How does an antibody grip a small helical surface where greasy side chains and tyrosine rings sit among amides and charges of both signs? It has to cover the nonpolar parts while giving the polar groups partners to replace the water they lose. That is the problem posed by the insertion element IS150 protein InsJ-like helix-turn-helix domain-containing protein from Bacillota.

The target sequence, possibly one domain of the protein: MKINRSALVQLAETRNWSIPELAKRLGVNYSYLYRIIQGEKQGGAKLWSGIYSLCKQEGLSIEDYIHMEDR

The starting antibody Fv, with heavy and light variable domains: VH: EVQLVQSGAEVKKPGSSVKVSCKASGGTFRKYVISWVRQAPGQGLEWMGGIIVINGKTNYAQKFQGRVTITADESTSTAYMELSSLRSEDTAVYYCARASPLLSDFLESWGQGTLVTVSS VL: NFMLTQPHSVSESPGKTVTISCTRSSGSIDDLIMYWYQQRPGSAPTTVIYREDERASGVPDRFSGSIDSSSNSASLTISGLKTEDEADYYCQSLDTSINSFVFGGGTKLTVL

A model of the two together, with the target as the first chain:
Amino acid sequence: MKINRSALVQLAETRNWSIPELAKRLGVNYSYLYRIIQGEKQGGAKLWSGIYSLCKQEGLSIEDYIHMEDR
Amino acid sequence: EVQLVQSGAEVKKPGSSVKVSCKASGGTFRKYVISWVRQAPGQGLEWMGGIIVINGKTNYAQKFQGRVTITADESTSTAYMELSSLRSEDTAVYYCARASPLLSDFLESWGQGTLVTVSS
Amino acid sequence: NFMLTQPHSVSESPGKTVTISCTRSSGSIDDLIMYWYQQRPGSAPTTVIYREDERASGVPDRFSGSIDSSSNSASLTISGLKTEDEADYYCQSLDTSINSFVFGGGTKLTVL
């Protein structure tokens, strides 16, 4: 699984959320999320779960934010 | 780039109020997050509060809750900070500043500062 | 809610190295993104270090920033001190629990 980082940033921009606000809504620490967005870290299961929950709450397609390679 | 120009210095009596303006140019004002920071003579920087211009949501430091009101006017691209019930210890330079666009976690652009002197 | 604690003042001779500490009172420094400002008398602050260790445009390479998880602190290090480095220095981060900017108390650097 691979996180679509540019889609996350675009979502925040569209909703007028700061990265700390996006992190809050994803249930992760903002410095952790920022480092994932910058490519310094990879996302784990906590971030995947947060993306799933946010998409469910906001009526978004999870496929826009997570890529399932070879699956 | 983004510039913030503040209103001029003021001399106020104890018990009165002051309202400092902060006019923005450059960029898109409605997307700004504006903070206010003060500095008493010889003292450190003290965050007072801020406003998310697009939705008008404010947040105030606990120390100033009940005395500070921060507003924004999109039609004039101007933010305001009003501090009431002034005391001599409110004598300070008051800065407005724009938070960084992506993280909104540091103050990227600062106004020139407005000296407010509270004296009897 | 946390505080950032800096020494009130530091001094050192020209050409020497000084380190200004910024200690987080509660919670881990590793959960923050840390910034450093320089303020000269009569002027607004300007950013010198982004994101713990990245210098702002025009800042000499003798300025550097770091994080020490074991002491729960950030540090600003200035090597090859010059008299023009005399200023007040502030660390700053965001407290997301209260959506508030938190400044350190400031450190006056004197170059003697």
């Amino acid at each position: 699984m691979k996180i679509n980082r540019s889609a996350l940033v675009q979502l925040a921009e569209t909703r007028n959320w700061s990265i700390p606000e996006l992190a809050k809504r994803l249930g992760v620490n903002y410095s952790y999320l920022y480092r994932i967005i910058q490519g310094e870290k990879q996302g784990g299961a906590k971030l995947w779960s947060g993306i799933y929950s946010l998409c469910k709450q906001e009526g978004l397609s999870i496929e826009d934010y997570i890529h399932m390679e070879d699956r | 780039e983004v510039q913030l120009v503040q209103s001029g210095a003021e001399v106020k009596k104890p018990g009165s109020s002051v309202k400092v303006s902060c006019k923005a140019s450059g960029g898109t004002f409605r997307k700004y997050v504006i903070s206010w920071v003060r500095q008493a003579p010889g003292q450190g920087l003290e965050w007072m509060g801020g406003i998310i211009v697009i939705n008008g949501k404010t947040n105030y430091a606990q120390k100033f809750q009940g005395r500070v009101t921060i507003t924004a006017d999109e039609s004039t691209s101007t933010a305001y900070m009003e501090l009431s019930s002034l005391r001599s210890e409110d004598t300070a330079v008051y800065y407005c500043a724009r938070a960084s666009p992506l993280l909104s976690d540091f103050l990227e652009s600062w106004g020139q500062g407005t000296l407010v002197t509270v004296s009897s | 809610n946390f505080m950032l604690t800096q020494p009130h003042s530091v001094s050192e001779s020209p050409g020497k190295t000084v380190t200004i500490s910024c200690t987080r009172s509660s919670g881990s420094i590793d959960d923050l993104i840390m910034y450093w400002y320089q303020q000269r008398p009569g002027s607004a602050p300007t950013t010198v270090i982004y994101r713990e260790d990245e210098r702002a445009s025009g800042v000499p390479d003798r300025f550097s920033g770091s994080i020490d998880s074991s002491s729960n602190s950030a540090s600003l290090t200035i090597s090859g001190l010059k008299t023009e480095d005399e200023a007040d220095y502030y660390c700053q981060s965001l407290d997301t629990s209260i959506n508030s900017f938190v400044f350190g108390g400031g450190t006056k650097l004197t170059v003697l």

Binder residues are marked heavy or light, and numbering runs sequentially along each chain. None of these binders has been made or assayed, so every structure and outcome is computed.

## Round 1: Light L32Y

Would we expect light L32Y to bind less well than the starting design? Yes, weaker binding is predicted.

In CDR-L1, light L32 only grazes target Y30, S31 and R35. The tyrosine variant cannot be placed reliably on the target, so its contacts offer no explanation, though a rigid ring may sit poorly in this loop. The start remains the running best.

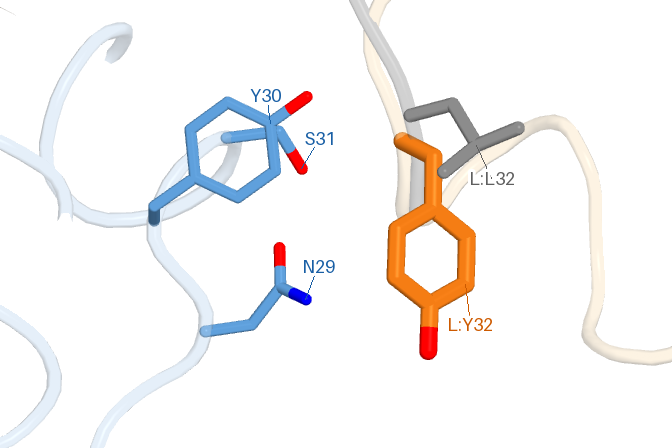
Light L32Y is laid onto the earlier pose, with the old side chain gray, the new one orange, and target N29, Y30 and S31 blue. The close-ups each come from a single predicted structure, whose polar contacts are dashed; only those that persist from model to model count as bonds in the text.

## Round 2: Light D31Y

What happens to binding if we go with light D31Y? It is predicted to weaken, and the mutation is dropped.

Light D31, also in CDR-L1, makes backbone hydrogen bonds to target N29 and S31. With tyrosine, no dependable bound structure emerges. A short, charged side chain may help hold the loop in shape for those bonds.

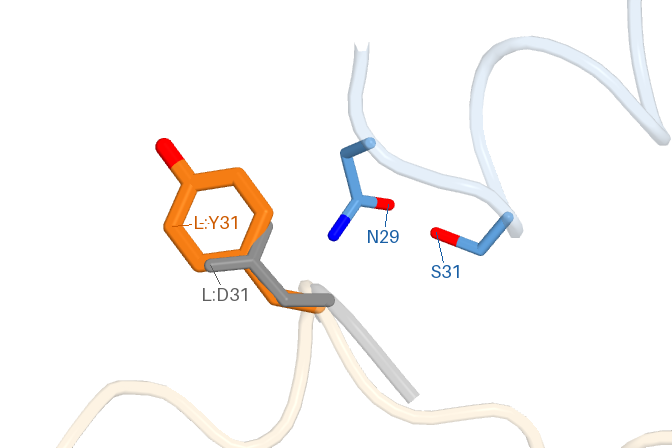
Light D31Y is overlaid on the earlier pose beside target N29 and S31.

## Round 3: Heavy I54M and L102G

Heavy I54M with heavy L102G would impair recognition of the target: true? True, according to the prediction, so neither is kept.

Heavy I54 in CDR-H2 rests against target N16. Heavy L102 in CDR-H3 lies against target I19, and their backbones share a hydrogen bond. The variant's placement is uncertain. Glycine removes a nonpolar side chain and loosens the backbone, a plausible cost, but the flexible methionine could also contribute.

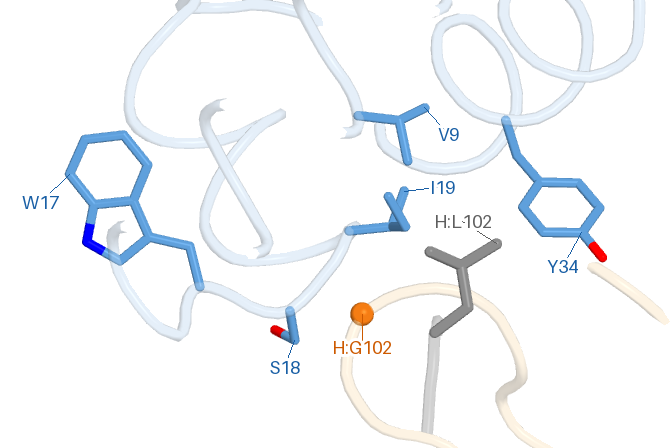
Heavy L102G is shown with target V9, W17, S18, I19 and Y34.

## Round 4: Heavy P101V and light E52D

Do heavy P101V and light E52D damage the interface? No, predicted binding benefits, and this becomes the running best.

In CDR-H3, heavy P101 has no lasting target contact, whereas valine reaches target N16. In CDR-L2, the shorter light D52 preserves the salt bridge to target R35. Elsewhere, heavy L102 meets target E13 and light D30 gains backbone hydrogen bonds to target S31 and R35, while heavy I54 and L103 ease away from target N16 and I19, respectively. The valine's packing may help, but the two mutations cannot be credited separately.

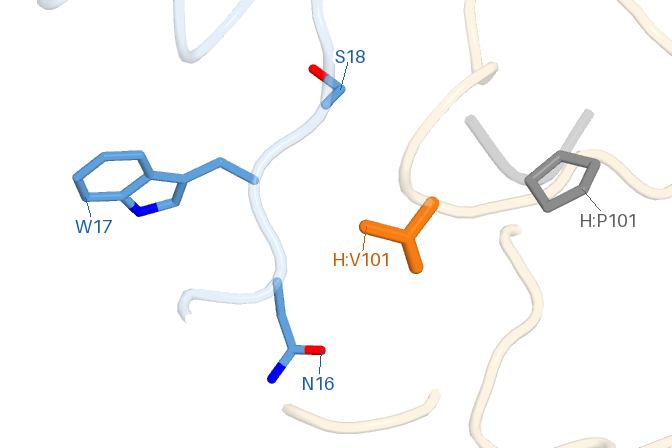
Heavy P101V appears near target N16, W17 and S18, with the old binder laid onto the new pose.

## Round 5: Heavy V101P and S104D

Should we anticipate weaker binding from heavy V101P with heavy S104D? Yes, much weaker binding is predicted, and the running best stands.

Proline replaces the valine that contacts target N16, while aspartate puts a charge where heavy S104 brushes target S18. No trustworthy complex results. Lost packing and the cost of stripping water from an acid are both possible causes.

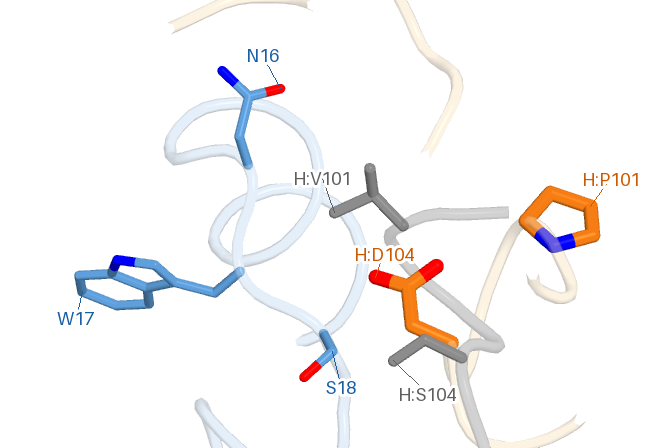
Heavy S104D and V101P are shown with target N16, W17 and S18.

## Round 6: Heavy I54T

What does heavy I54T do to binding? Modelled binding gets weaker, so isoleucine stays.

At this stage both isoleucine and threonine only skim target N16, so the contacts do not explain the loss. The smaller, more polar threonine may support CDR-H2 less well.

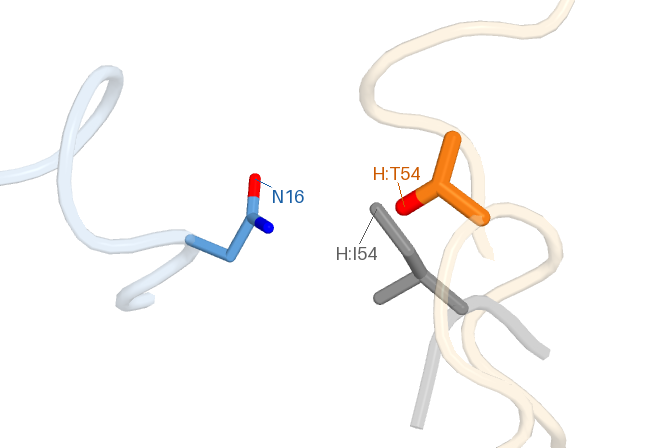
Heavy I54T is shown beside target N16.

## Round 7: Light D30Y and D31G

Is it true that light D30Y with light D31G would impair recognition? Yes, predicted recognition falls sharply, and both are discarded.

Both CDR-L1 aspartates make backbone hydrogen bonds to target S31, and light D30 also bonds to target R35. The variant has no clear bound arrangement. Trading two acids for a ring and a flexible glycine may distort the loop and reduce its attraction to the arginine.

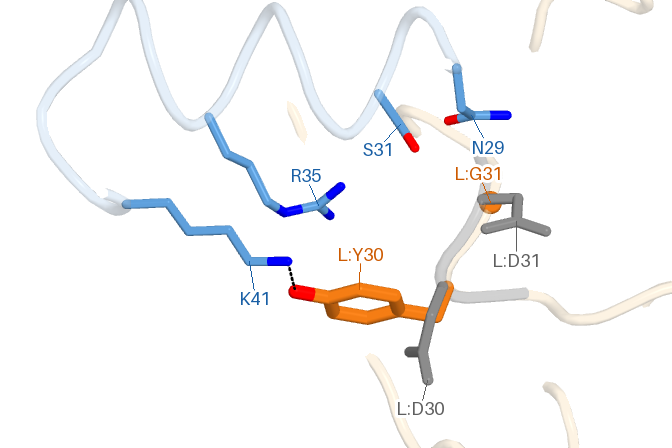
Light D30Y and D31G appear with target N29, S31, R35 and K41.

## Round 8: Light I33M and S93W

Can we tell whether light I33M and light S93W harm the interface? Binding is predicted to suffer badly, so neither carries forward.

Light I33 nestles against target Y30, S31 and Y34, and light S93 in CDR-L3 hydrogen-bonds to target Y30. The new contacts cannot be assigned reliably. Tryptophan removes a hydroxyl and adds considerable bulk, while methionine gives up a branched shape; either could spoil the fit.

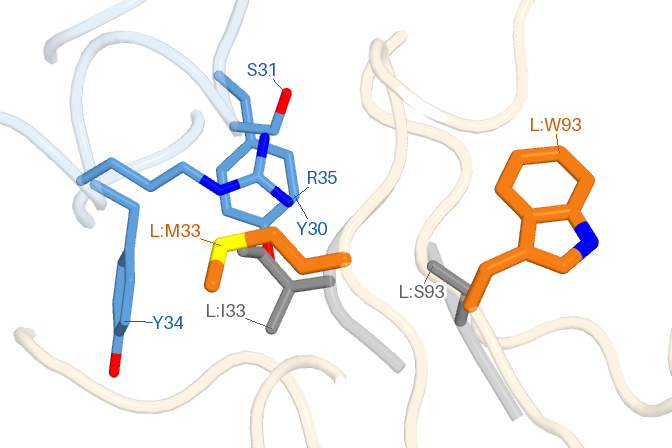
Light I33M and S93W are shown with target Y30, S31, Y34 and R35.

## Round 9: Light E54K

Would we expect light E54K to bind less well than the running best? No, far better binding is predicted, making it the new running best.

Light E54 in CDR-L2 has no stable partner on the target, but lysine forms a salt bridge with target E40. The charge reversal probably turns repulsion into attraction. Elsewhere, heavy I54 regains its packing against target N16, and heavy D105 loses its packing against target Y30.

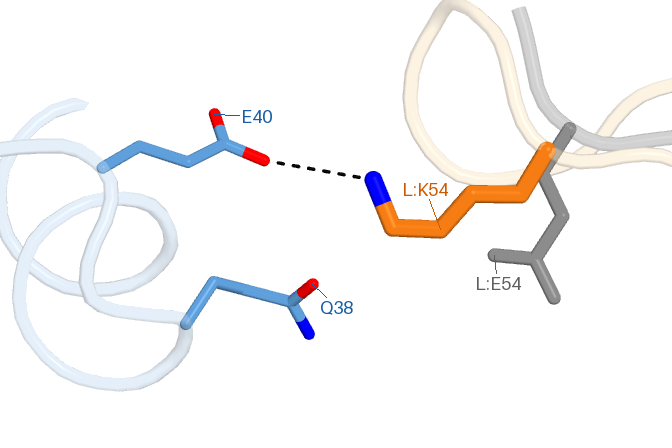
Light E54K is shown near target Q38 and E40.

## Round 10: Light L32A

What happens if we choose light L32A? Predicted binding weakens, and leucine is retained.

Light L32 now makes a backbone hydrogen bond to target R35. Alanine loses it, leaving only glancing contact with target Y30, S31 and R35. Light L94 also slips off target Y30, although light D31 gains a backbone bond to target N29. With tyrosine and alanine both disfavored, leucine may be the size that best braces this loop.

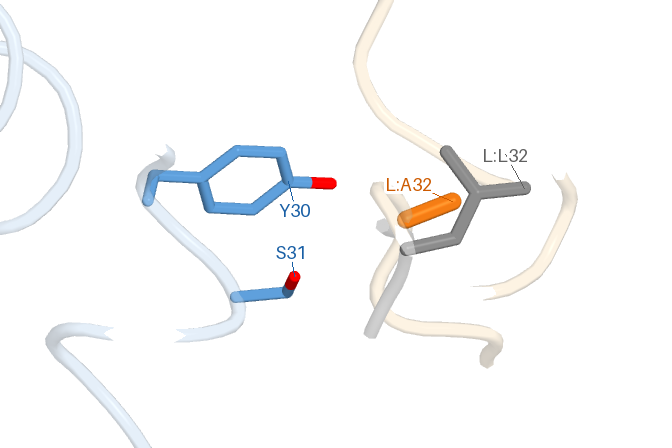
Light L32A appears beside target Y30 and S31.

## Round 11: Light D31F and I33F

Light D31F with light I33F would impair recognition: true? True, computed binding declines, and the running best is unchanged.

Both phenylalanines keep their predecessors' contacts, and light F33 also reaches target R35. However, light L32 loses its backbone bond to that arginine. Heavy D105 switches from target Y34 to Y30, while light R51 gains a hydrogen bond to target Y34. The rings seem to fit by rearranging their neighbors, which, along with the lost charge, may outweigh the added packing.

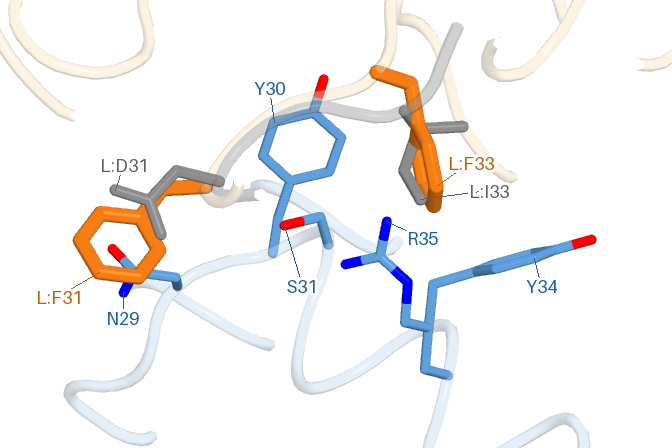
Light I33F and D31F are shown with target N29, Y30, S31, Y34 and R35.

## Round 12: Heavy V101L and light F101I

Do heavy V101L and light F101I hurt the interface? No, binding is predicted to benefit, and both join the running best.

Heavy L101 keeps valine's contact with target N16, while light position 101 in CDR-L3 has no persistent target contact before or after. New hydrogen bonds link heavy K31 to target N16 and light R51 to target Q38. Leucine's longer reach or an indirect effect of the light mutation could be responsible.

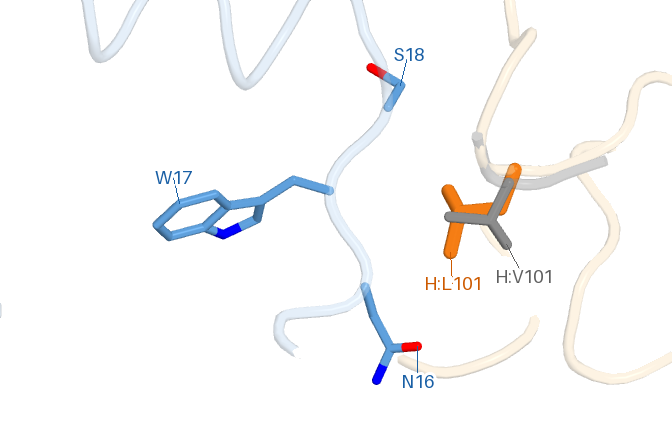
Heavy V101L is shown with target N16, W17 and S18.

## Round 13: Heavy L101S and light T96I

Should we anticipate weaker binding from heavy L101S with light T96I? Yes, a large loss is predicted, so both are set aside.

Serine gives up the packing against target N16 and merely brushes target W17 and S18. Heavy K31 loses its bond to target N16, and heavy D105 lets go of target Y34. In CDR-L3, light I96 keeps contact with target Y30 and adds target P20. This suggests that the missing leucine matters, though its effect is not isolated.

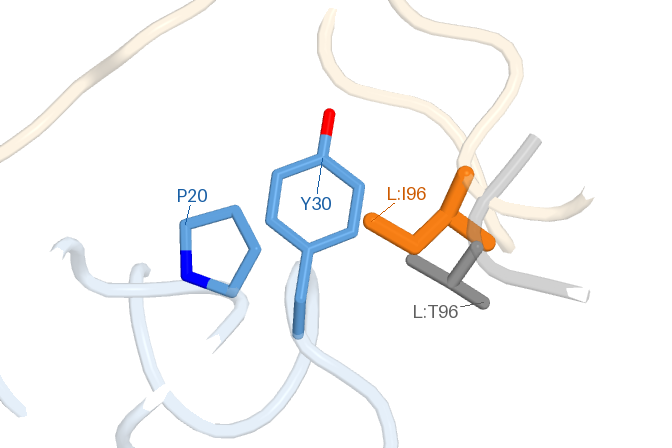
Light T96I appears beside target P20 and Y30.

## Round 14: Heavy I54Q and light D30Q

How does binding respond to heavy I54Q and light D30Q? It is predicted to become far weaker, and neither is kept.

Heavy Q54 still lies against target N16 and adds a hydrogen bond, but heavy K31 loses its own bond there. Heavy L101 gains contact with target W17. Light Q30 keeps the backbone bond to target S31 but loses the one to target R35. One hydrogen bond may simply replace another at the asparagine, while removing an acid near the arginine may be costly.

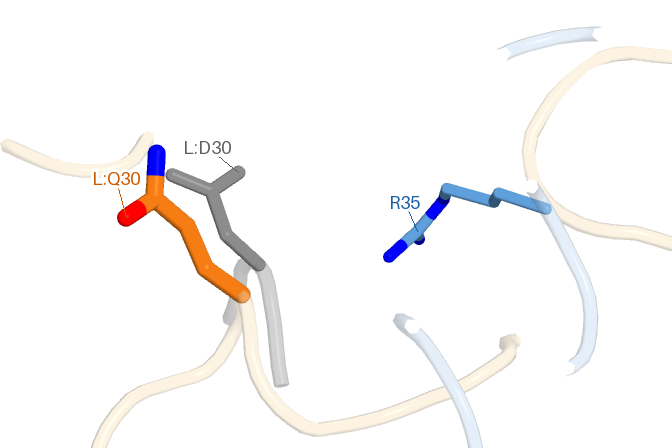
Light D30Q is shown beside target R35.

## Round 15: Heavy L102I

Is it true that heavy L102I would impair recognition? Yes, predicted binding drops, so leucine stays.

Isoleucine preserves the packing against target E13 and I19 and the backbone bond to the latter. It even adds target A12, while light R51 settles against target Q38. These contacts do not account for the loss, though branching nearer the backbone could strain CDR-H3.

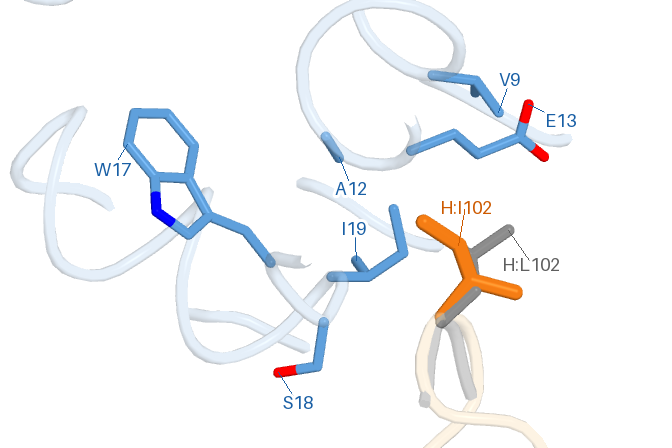
Heavy L102I is shown with target V9, A12, E13, W17, S18 and I19.

## What this target wants

The best design overall comes from round 12 and is predicted to bind far better than the start. It carries heavy P101L and light E52D, E54K and F101I.

Its sequence: VH: EVQLVQSGAEVKKPGSSVKVSCKASGGTFRKYVISWVRQAPGQGLEWMGGIIVINGKTNYAQKFQGRVTITADESTSTAYMELSSLRSEDTAVYYCARASLLLSDFLESWGQGTLVTVSS VL: NFMLTQPHSVSESPGKTVTISCTRSSGSIDDLIMYWYQQRPGSAPTTVIYRDDKRASGVPDRFSGSIDSSSNSASLTISGLKTEDEADYYCQSLDTSINSIVFGGGTKLTVL

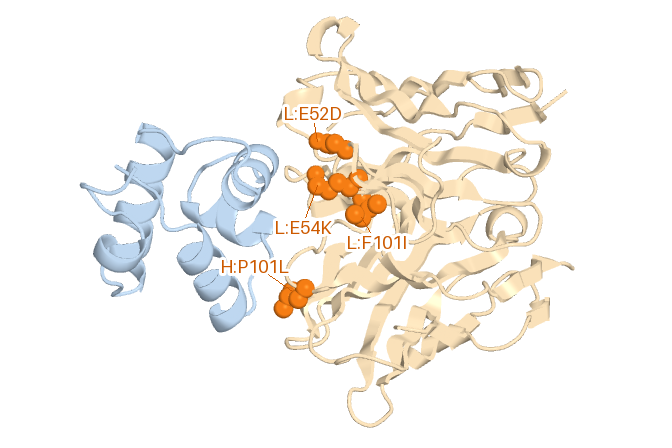
The whole final complex shows the target in pale blue and the binder in pale orange, with side chains changed from the start as orange spheres.

On the heavy chain, the predictions favor nonpolar I54 and L101 around target N16, with heavy K31 supplying a hydrogen bond. Heavy L102 holds target I19 through both side chain and backbone, while heavy L103 and D105 meet target Y34.

On the light chain, they favor complementary charges: an acid at 52 for target R35 and, most clearly, lysine at 54 for target E40. Light D30, D31, L32 and I33 provide backbone hydrogen bonds along the helix bearing target Y30, and a small hydroxyl at light 93 suits that tyrosine.

The predictions argue against aromatic replacements in light 30 to 33, polar residues at heavy 54, and shrinking or reshaping heavy L101 and L102, although several of these lessons rest on paired mutations. They also caution against choosing a side chain merely because it touches more of the target.